The starting design is a nanobody (VHH) modelled against a HIT domain-containing protein from Actinomycetes. The work is purely computational: structures and binding outcomes alike are computed, not measured.

Target sequence: MCTADRPDESDAGLRVFAGDFTDAYLARRALVRGYVVVVWRGRHVVEPHHLTADEAVEYNTDVLHVGRGVKGHFRPLKINYQTLGNRMPHLHTHVTPRYRDDPAPGAPLPDGPNRPVPERQWRADAQALRLRLGFKNS

Starting nanobody: EVQLVESGGGLVQPGRSLTLSCAASGFTFSIYSMGWYRQAPGKQRELVAAISYGNTYYADSVKGRFTISRDNAKNSIYLQMNSLRPEDTALYYCAAYDFITQELYWGQGTQVTVSS

Structure prediction before any mutation:
């Protein structure tokens, strides 16, 4: 279910894309530069297999769109896509670029500790992603 | 600075009710997911109930008995616990989750003991 005001900016993230049923945020604090989370905004859904076929197409189309933008801008070795929810029962997918020298080369990123991305870099990256993703601020 | 302060725990008899409260500060309350976890002695901490963007979730073991609610004006969440059972005995933690950064914040916990 769509809910209250979702700002383009908060202390946690900058919104870089919004689909019909999704928001994507570039994290202020993360293990790697370019850490993006896509959040489902439709009716309450915990598991990705609870989506209808049409919803699943919509959600995954947006996730892949974000992934292409992250790949294009950050030029990582690979993108990881993780749909977990062990701590919060609300559908979201982590879209994370993987670099040769990131904290866990060859393995999934660990759970932390997160570090702040330098503010100027964070804002520049968000603006670049918005342009690549065709996103205009509300 | 994120702060979460629980209250309302206590000793009650089986079948009775309790209401837990959690007052939150130090973040934009309406954009965080909030919830209640519990940890019984010798067990792992488990999510009991969560509220995110007006949507609620309950663990199967408490569904139909527990109700989570949110009051954005008071920056608070509540857990109404009805028909309490001895297996509900645990330390109950208020939690706030930032799904963007994956950071999870905890209160100090409030003890609920259900015993004859």
């Amino acid at each position: 279910m769509c809910t209250a005001d979702r700002p383009d900016e908060s202390d946690a993230g900058l919104r870089v894309f919004a689909g019909d049923f999704t928001d994507a945020y570039l994290a202020r604090r993360a293990l790697v530069r370019g850490y993006v989370v896509v959040v489902w905004r439709g009716r309450h859904v915990v598991e990705p297999h609870h989506l209808t076929a049409d919803e699943a197409v919509e959600y995954n189309t947006d996730v892949l769109h974000v992934g292409r933008g992250v790949k294009g801008h950050f030029r990582p070795l690979k993108i990881n896509y993780q749909t977990l929810g062990n701590r919060m029962p609300h559908l979201h997918t982590h879209v994370t670029p993987r670099y040769r020298d990131d904290p866990a080369p060859g393995a999934p990123l660990p759970d932390g500790p997160n570090r702040p991305v330098p503010e100027r870099q964070w804002r520049a990256d968000a603006q670049a992603l918005r342009l690549r993703l065709g996103f205009k601020n509300s | 600075e994120v702060q979460l302060v629980e209250s309302g725990g206590g000793l009650v008899q089986p079948g009775r009710s309790l209401t837990l409260s959690c007052a939150a500060s130090g973040f934009t309350f309406s954009i965080y997911s909030m919830g209640w976890y519990r940890q019984a002695p010798g067990k792992q901490r488990e999510l009991v109930a969560a509220i995110s963007y007006g949507n609620t979730y309950y663990a199967d073991s408490v569904k139909g008995r527990f109700t989570i609610s949110r009051d954005n004006a008071k920056n608070s969440i509540y857990l109404q616990m009805n028909s309490l059972r001895p297996e509900d005995t645990a330390l109950y933690y208020c939690a706030a989750y930032d799904f963007i950064t994956q950071e999870l914040y905890w209160g100090q916990g409030t003890q609920v003991t259900v015993s004859s």

Numbering is sequential along each chain, and residues belong to the nanobody unless assigned to the target. CDR3 supplies much of the interface, lying against the target's strands and its loop residues Arg29, Arg87 and Met88. Framework Leu47 joins Ala50 and Tyr57 of CDR2 around target Pro89.

## Mutant 1

CDR3 takes leucine in place of Tyr97, valine in place of Asp98 and glutamate in place of Thr101. Tyr97 lies against target Arg87 and Met88, while target Arg29 pairs with Asp98 and touches Thr101. The calculation disfavors this mutant and yields no reliable pose. Losing an aromatic face and a salt bridge together may be responsible.

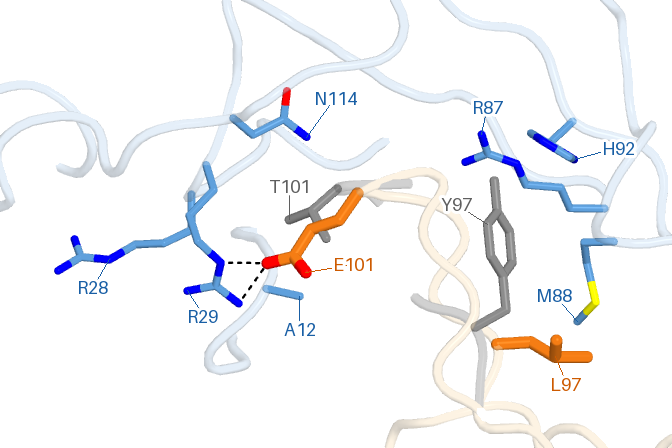
Glutamate in place of Thr101 and leucine in place of Tyr97 (old side chains gray, new orange), near target Arg29, Arg87 and Met88 (blue). In every panel, a dashed line is a polar contact in that particular model; the description keeps to bonds found in a majority of the models.

## Mutant 2

This mutant has phenylalanine in place of Tyr53 and histidine in place of Asn55 in CDR2, plus tyrosine in place of CDR3's Ile100. Tyr53 is peripheral, Asn55 meets target His44, and Ile100 covers target Ala12, Gly13, Tyr25 and Ala27. The mutant is a poorer predicted binder, with uncertain placement. Tyrosine may be too bulky at position 100.

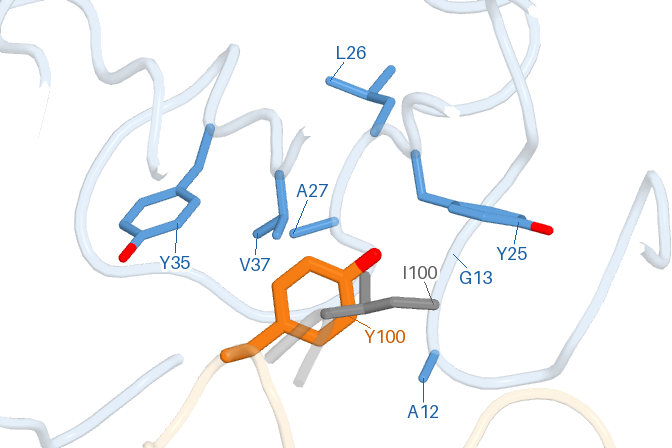
Tyrosine in place of Ile100, near target Ala12, Tyr25 and Ala27.

## Mutant 3

Arginine in place of the peripheral Tyr53 accompanies leucine in place of CDR3's Phe99, which rests on target Met88 and His92. The pair underperforms in silico. No dependable pose emerges, perhaps because leucine cannot reproduce the ring's flat packing surface.

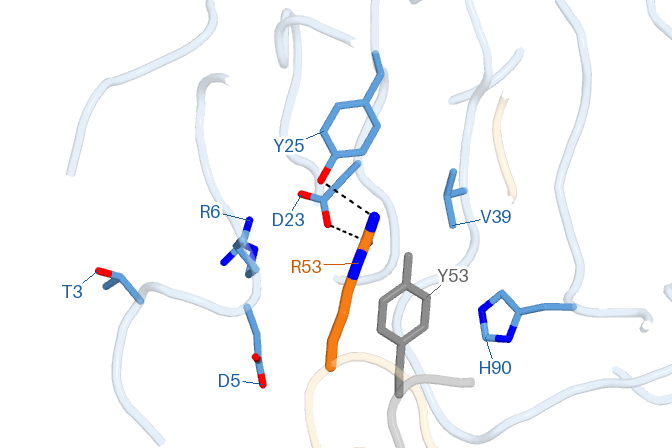
Arginine in place of Tyr53, near target Asp5, Arg6 and Tyr25.

## Mutant 4

The CDR3 rings flanking target Met88 are exchanged: phenylalanine in place of Tyr97 and tyrosine in place of Phe99. The exchange is predicted to be neutral and is not retained. Both rings keep their partners, and Tyr99 adds target His90, although Gln102 loses its hydrogen bond to target Tyr35. The rings seem to matter more than their hydroxyls.

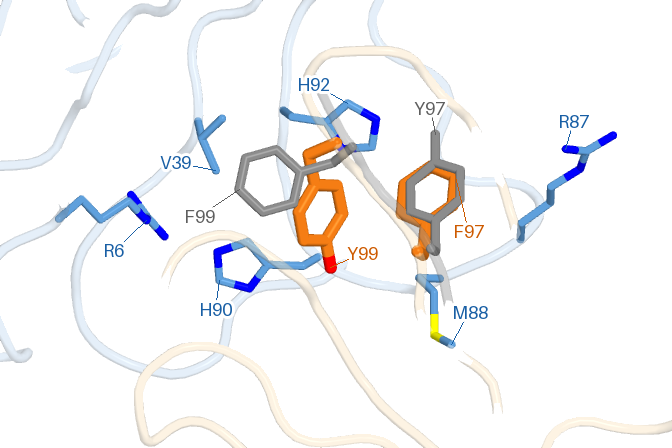
Phenylalanine in place of Tyr97 and tyrosine in place of Phe99, near target Arg87, Met88 and His92.

## Mutant 5

Arginine in place of Tyr53, which grazes target Met1 and His90, now comes with valine in place of Ile100, beside target Tyr25. The mutant is inferior by the score and cannot be placed reliably. As in mutant 3, arginine might be repelled by target Arg6, but its effect is not isolated.

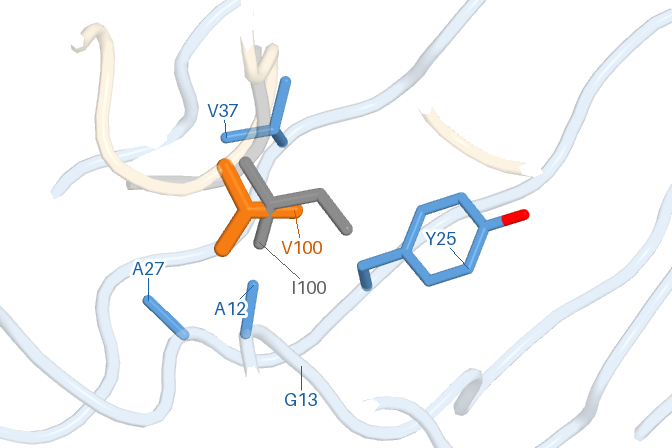
Valine in place of Ile100, near target Ala12, Tyr25 and Ala27.

## Mutant 6

CDR3 receives valine in place of Ile100, glutamate in place of Gln102 and aspartate in place of Glu103. Gln102 hydrogen-bonds to target Tyr35, and Glu103 forms a salt bridge with target Arg29. The set is predicted to be deleterious, leaving the pose unresolved. Burying a charge at 102 or shortening the acid at 103 could be costly.

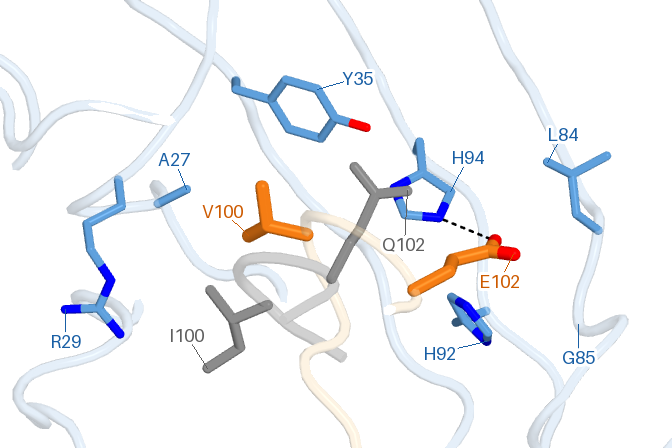
Valine in place of Ile100 and glutamate in place of Gln102, near target Ala27, Tyr35 and His94.

## Mutant 7

CDR2 takes methionine in place of Ala50 and tyrosine in place of Ser52, and CDR3 takes lysine in place of Leu104. The original residues touch target Pro89, His90 (faintly) and Arg87, respectively. This mutant outperforms the start in silico and becomes the working design.

The pose shifts, with Met50 still on target Pro89, Tyr52 against target Met88 and His90, and Lys104 only skimming target Arg87. The new ring's packing plausibly outweighs contacts lost by Tyr37, Leu47 and Gln102, though no substitution is tested alone.

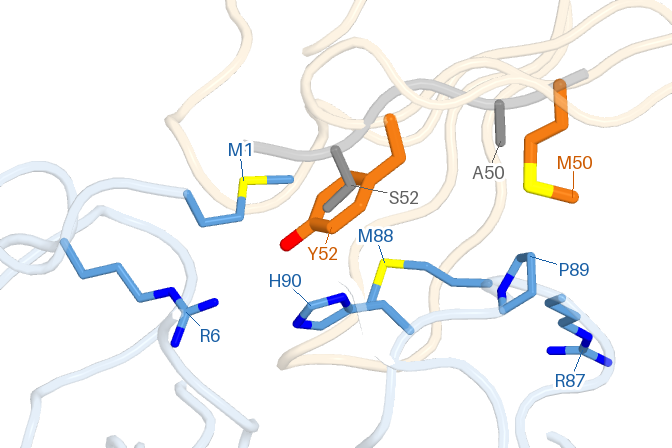
Tyrosine in place of Ser52 and methionine in place of Ala50, near target Met88, Pro89 and His90.

## Mutant 8

Alanine returns in place of Met50, on target Pro89, with serine in place of Asp98, now merely brushing target Ala12, and valine in place of Ile100, beside target Tyr25. The calculation strongly favors the combination, and it is carried forward.

The nanobody shifts again: Ala50 meets target Met88, Val100 fits against target Ala12, Tyr25 and Ala27, and CDR1's Thr28 gains hydrogen bonds to target Asp11. Smaller side chains may let CDR1 settle closer. Valine also appears in mutants 5 and 6, so it does not ensure a gain.

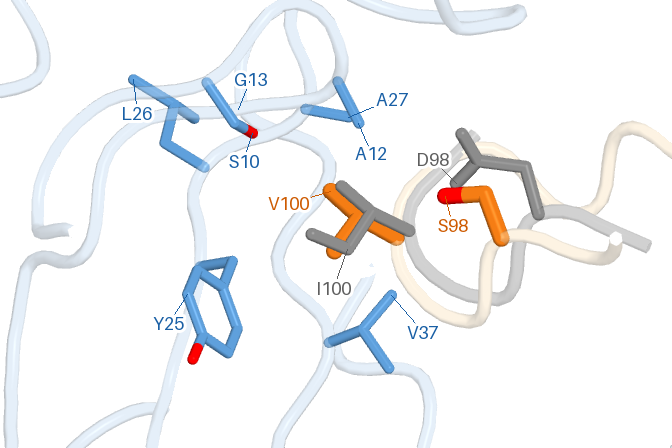
Valine in place of Ile100 and serine in place of Asp98, near target Ala12, Tyr25 and Ala27.

## Mutant 9

CDR1 has glycine in place of Ser30, which contacts target Asp5, and valine in place of Ile31, which contacts target Ser10 and Tyr25. The result is a poorer predicted binder than the working design. Gly30 scarcely reaches the target, and Val31 trades target Tyr25 for Pro7, suggesting that trimming this loop sacrifices useful packing.

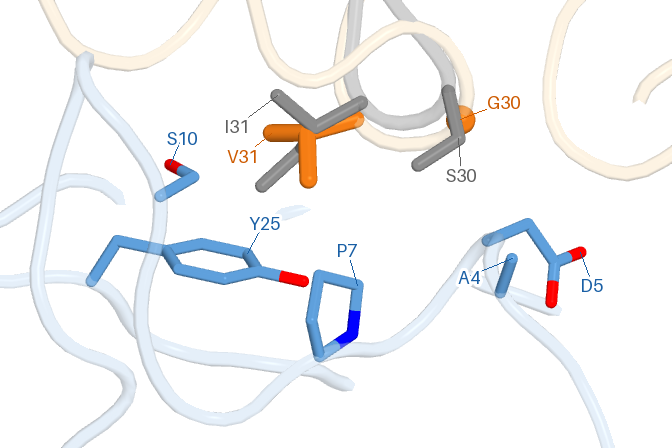
Glycine in place of Ser30 and valine in place of Ile31, near target Asp5, Pro7 and Ser10.

## Mutant 10

Tyrosines in place of Asn55 and Phe99 join asparagine in place of Thr101. Asn55 engages target Gly42 and His44, Phe99 sits among target Val39, Met88, His90 and His92, and Thr101 meets target Ala12 and Arg29. By the score, this mutant is far inferior.

Tyr55 broadens its contacts and Asn101 adds a hydrogen bond to the target backbone, so the local contacts do not explain the drop. Elsewhere, Glu103 loses its bond to target Asn114 and Lys104 approaches the like-charged target Arg87, which may contribute.

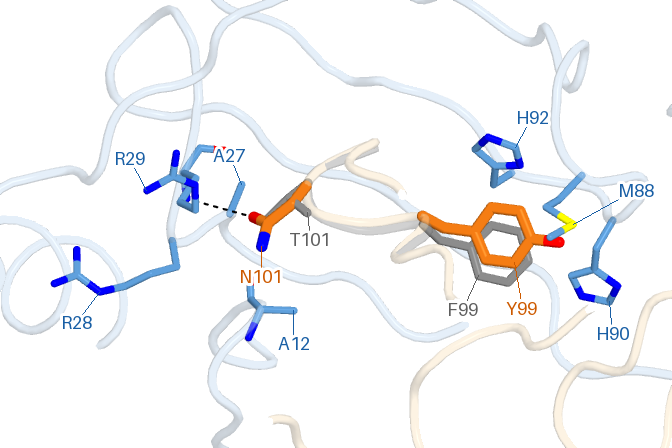
Tyrosine in place of Phe99 and asparagine in place of Thr101, near target Arg29, Met88 and His92.

## Mutant 11

The substitutions are serine in place of Tyr53, arginine in place of Phe99 and leucine in place of Gln102. In the working design, Tyr53 hydrogen-bonds to target Tyr25, Phe99 adjoins target Met88, and Gln102 bonds to target Tyr35. The mutant is heavily disfavored by the calculation and lacks a trustworthy pose. Removing hydrogen-bonding groups while putting a charge in a ring's niche is a likely cause.

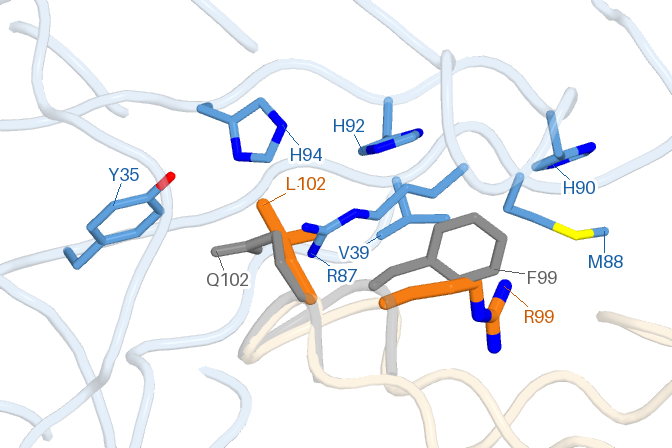
Arginine in place of Phe99 and leucine in place of Gln102, overlaid on the working design's pose near target Tyr35, Met88 and His92.

## Mutant 12

Tryptophan in place of Tyr52 comes with arginine in place of Tyr97 and phenylalanine in place of CDR3's Tyr105. Tyr52 contacts target Val39 and His90, Tyr97 contacts target Arg87 and Met88, and Tyr105 is marginal. The mutant greatly underperforms in silico, and its orientation is uncertain. Tryptophan may crowd its site, and Arg97 may repel target Arg87.

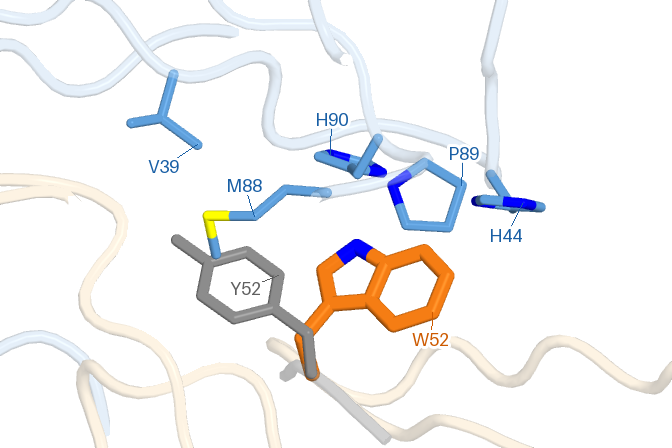
Tryptophan in place of Tyr52, near target Val39, His44 and His90.

## Mutant 13

Proline in place of Ser30, against target Asp5, is paired with leucine in place of Lys104, at the fringe of target Arg87. This is a better predicted binder and becomes the working design. Both positions keep their contacts and Tyr32 leaves target Ala12, so contacts offer little explanation. Proline may stiffen CDR1, while leucine may relieve charge repulsion.

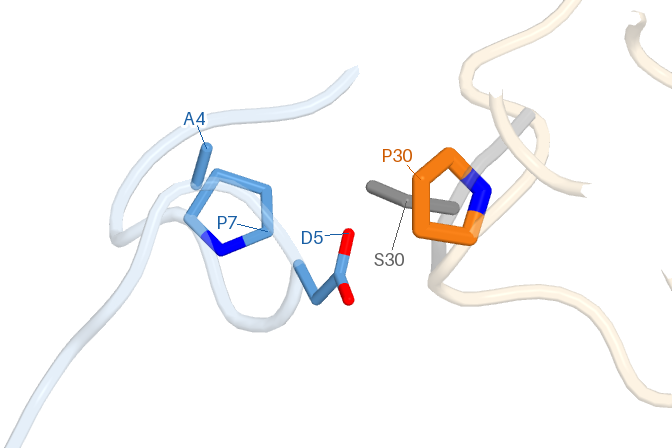
Proline in place of Ser30, near target Ala4, Asp5 and Pro7.

## Mutant 14

This mutant carries leucine in place of CDR1's Tyr32, phenylalanine in place of Tyr52 and glycine in place of Val100. Tyr32 hydrogen-bonds to target Asp11, Tyr52 touches target Val39 and His90, and Val100 covers target Ala12, Tyr25 and Ala27. The change is predicted to be highly deleterious.

In a shifted pose, Gly100 makes only glancing contacts, Phe52 leaves target Val39, and Leu32 bonds to target Asp11 through its backbone. Thr28 loses hydrogen bonds to that same aspartate. A gap at position 100 and the rearranged CDR1 probably both contribute.

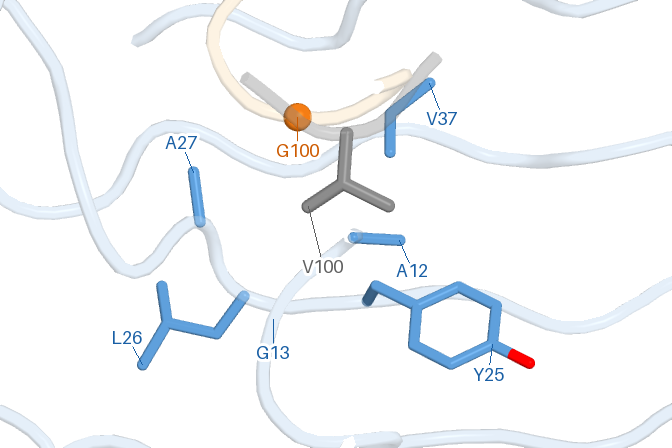
Glycine in place of Val100, near target Ala12, Tyr25 and Ala27.

## Mutant 15

Serine in place of Pro30, beside target Asp5, accompanies phenylalanine in place of Tyr52 and leucine in place of Phe99. Both original rings contact target Val39 and His90. The mutant is a much poorer predicted binder. Ser30 hardly meets target Asp5, Phe52 moves to target His44 and Met88, and neither Phe52 nor Leu99 packs against target His90. Uncovering that histidine may account for part of the loss.

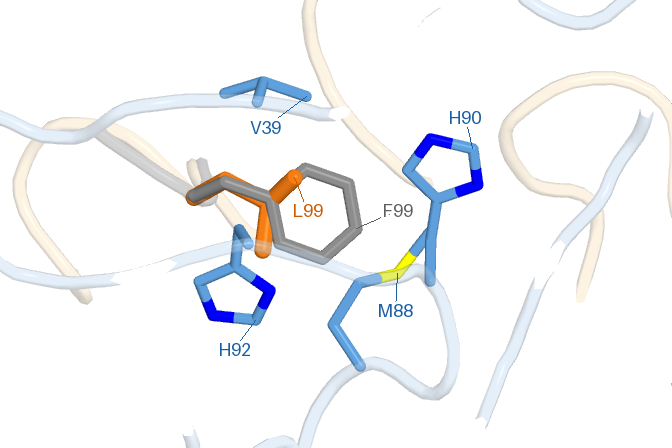
Leucine in place of Phe99, near target Val39, Met88, His90 and His92.

## Mutant 16

Phenylalanine in place of Tyr53 and arginine in place of Asn55 are combined with asparagine in place of Glu103. Tyr53 and Asn55 bond to the target backbone at Asp5 and Gly42, respectively, and Glu103 engages target Arg29 and Asn114. The calculation sharply disfavors this mutant. Arg55 preserves the old contacts, but Phe53 lacks the hydrogen bond and Asn103 loses both salt bridge and hydrogen bond. These polar losses are the likeliest reason.

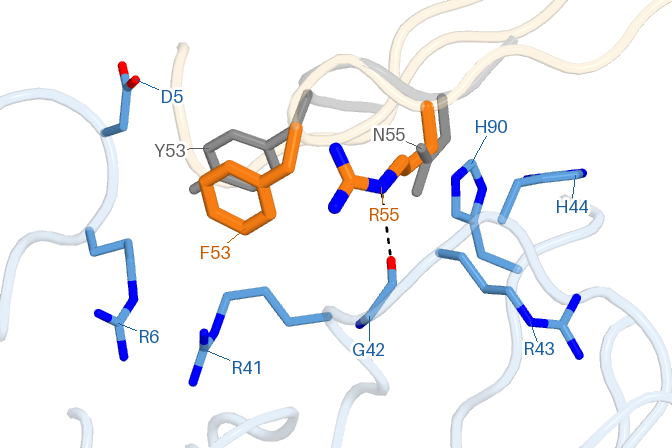
Arginine in place of Asn55 and phenylalanine in place of Tyr53, near target Asp5, Gly42 and His44.

## The resulting design

Mutant 13 ranks best overall and is a far better predicted binder than the start. It has proline in place of Ser30, tyrosine in place of Ser52, serine in place of Asp98 and valine in place of Ile100.

Final sequence: EVQLVESGGGLVQPGRSLTLSCAASGFTFPIYSMGWYRQAPGKQRELVAAIYYGNTYYADSVKGRFTISRDNAKNSIYLQMNSLRPEDTALYYCAAYSFVTQELYWGQGTQVTVSS

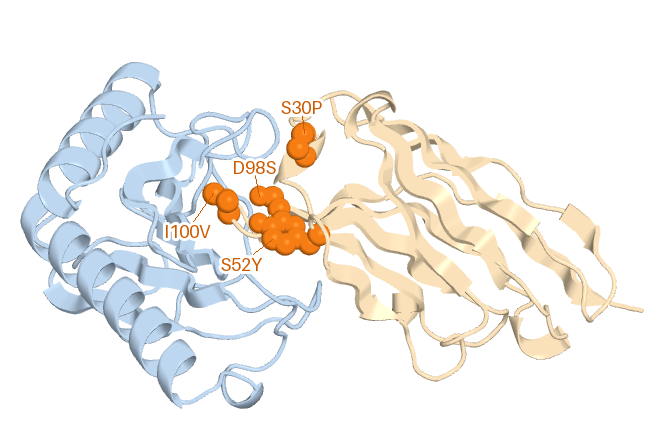
The final complex, with the target pale blue, the nanobody pale orange and side chains that differ from the start as orange spheres.

Because every mutant combines substitutions, preferences at single positions remain inferences. The predictions favor aromatic rings around the target's Arg87 to His92 segment: tyrosine at nanobody position 52, and phenylalanine or tyrosine at 97 and 99. They favor a compact hydrophobic residue at 100, against target Ala12, Tyr25 and Ala27, together with small residues at 50 and 98, and proline at 30 together with leucine at 104.

Around this core, the predictions favor matched polar groups: Thr28 and Tyr32 for target Asp11, Tyr53 and Asn55 for the target backbone, Gln102 for target Tyr35 and His94, and Glu103 for target Arg29. They disfavor combinations that put arginine at 53, 97 or 99, tryptophan or phenylalanine at 52, leucine at 99, or glycine or tyrosine at 100, as well as those that strip away these polar contacts.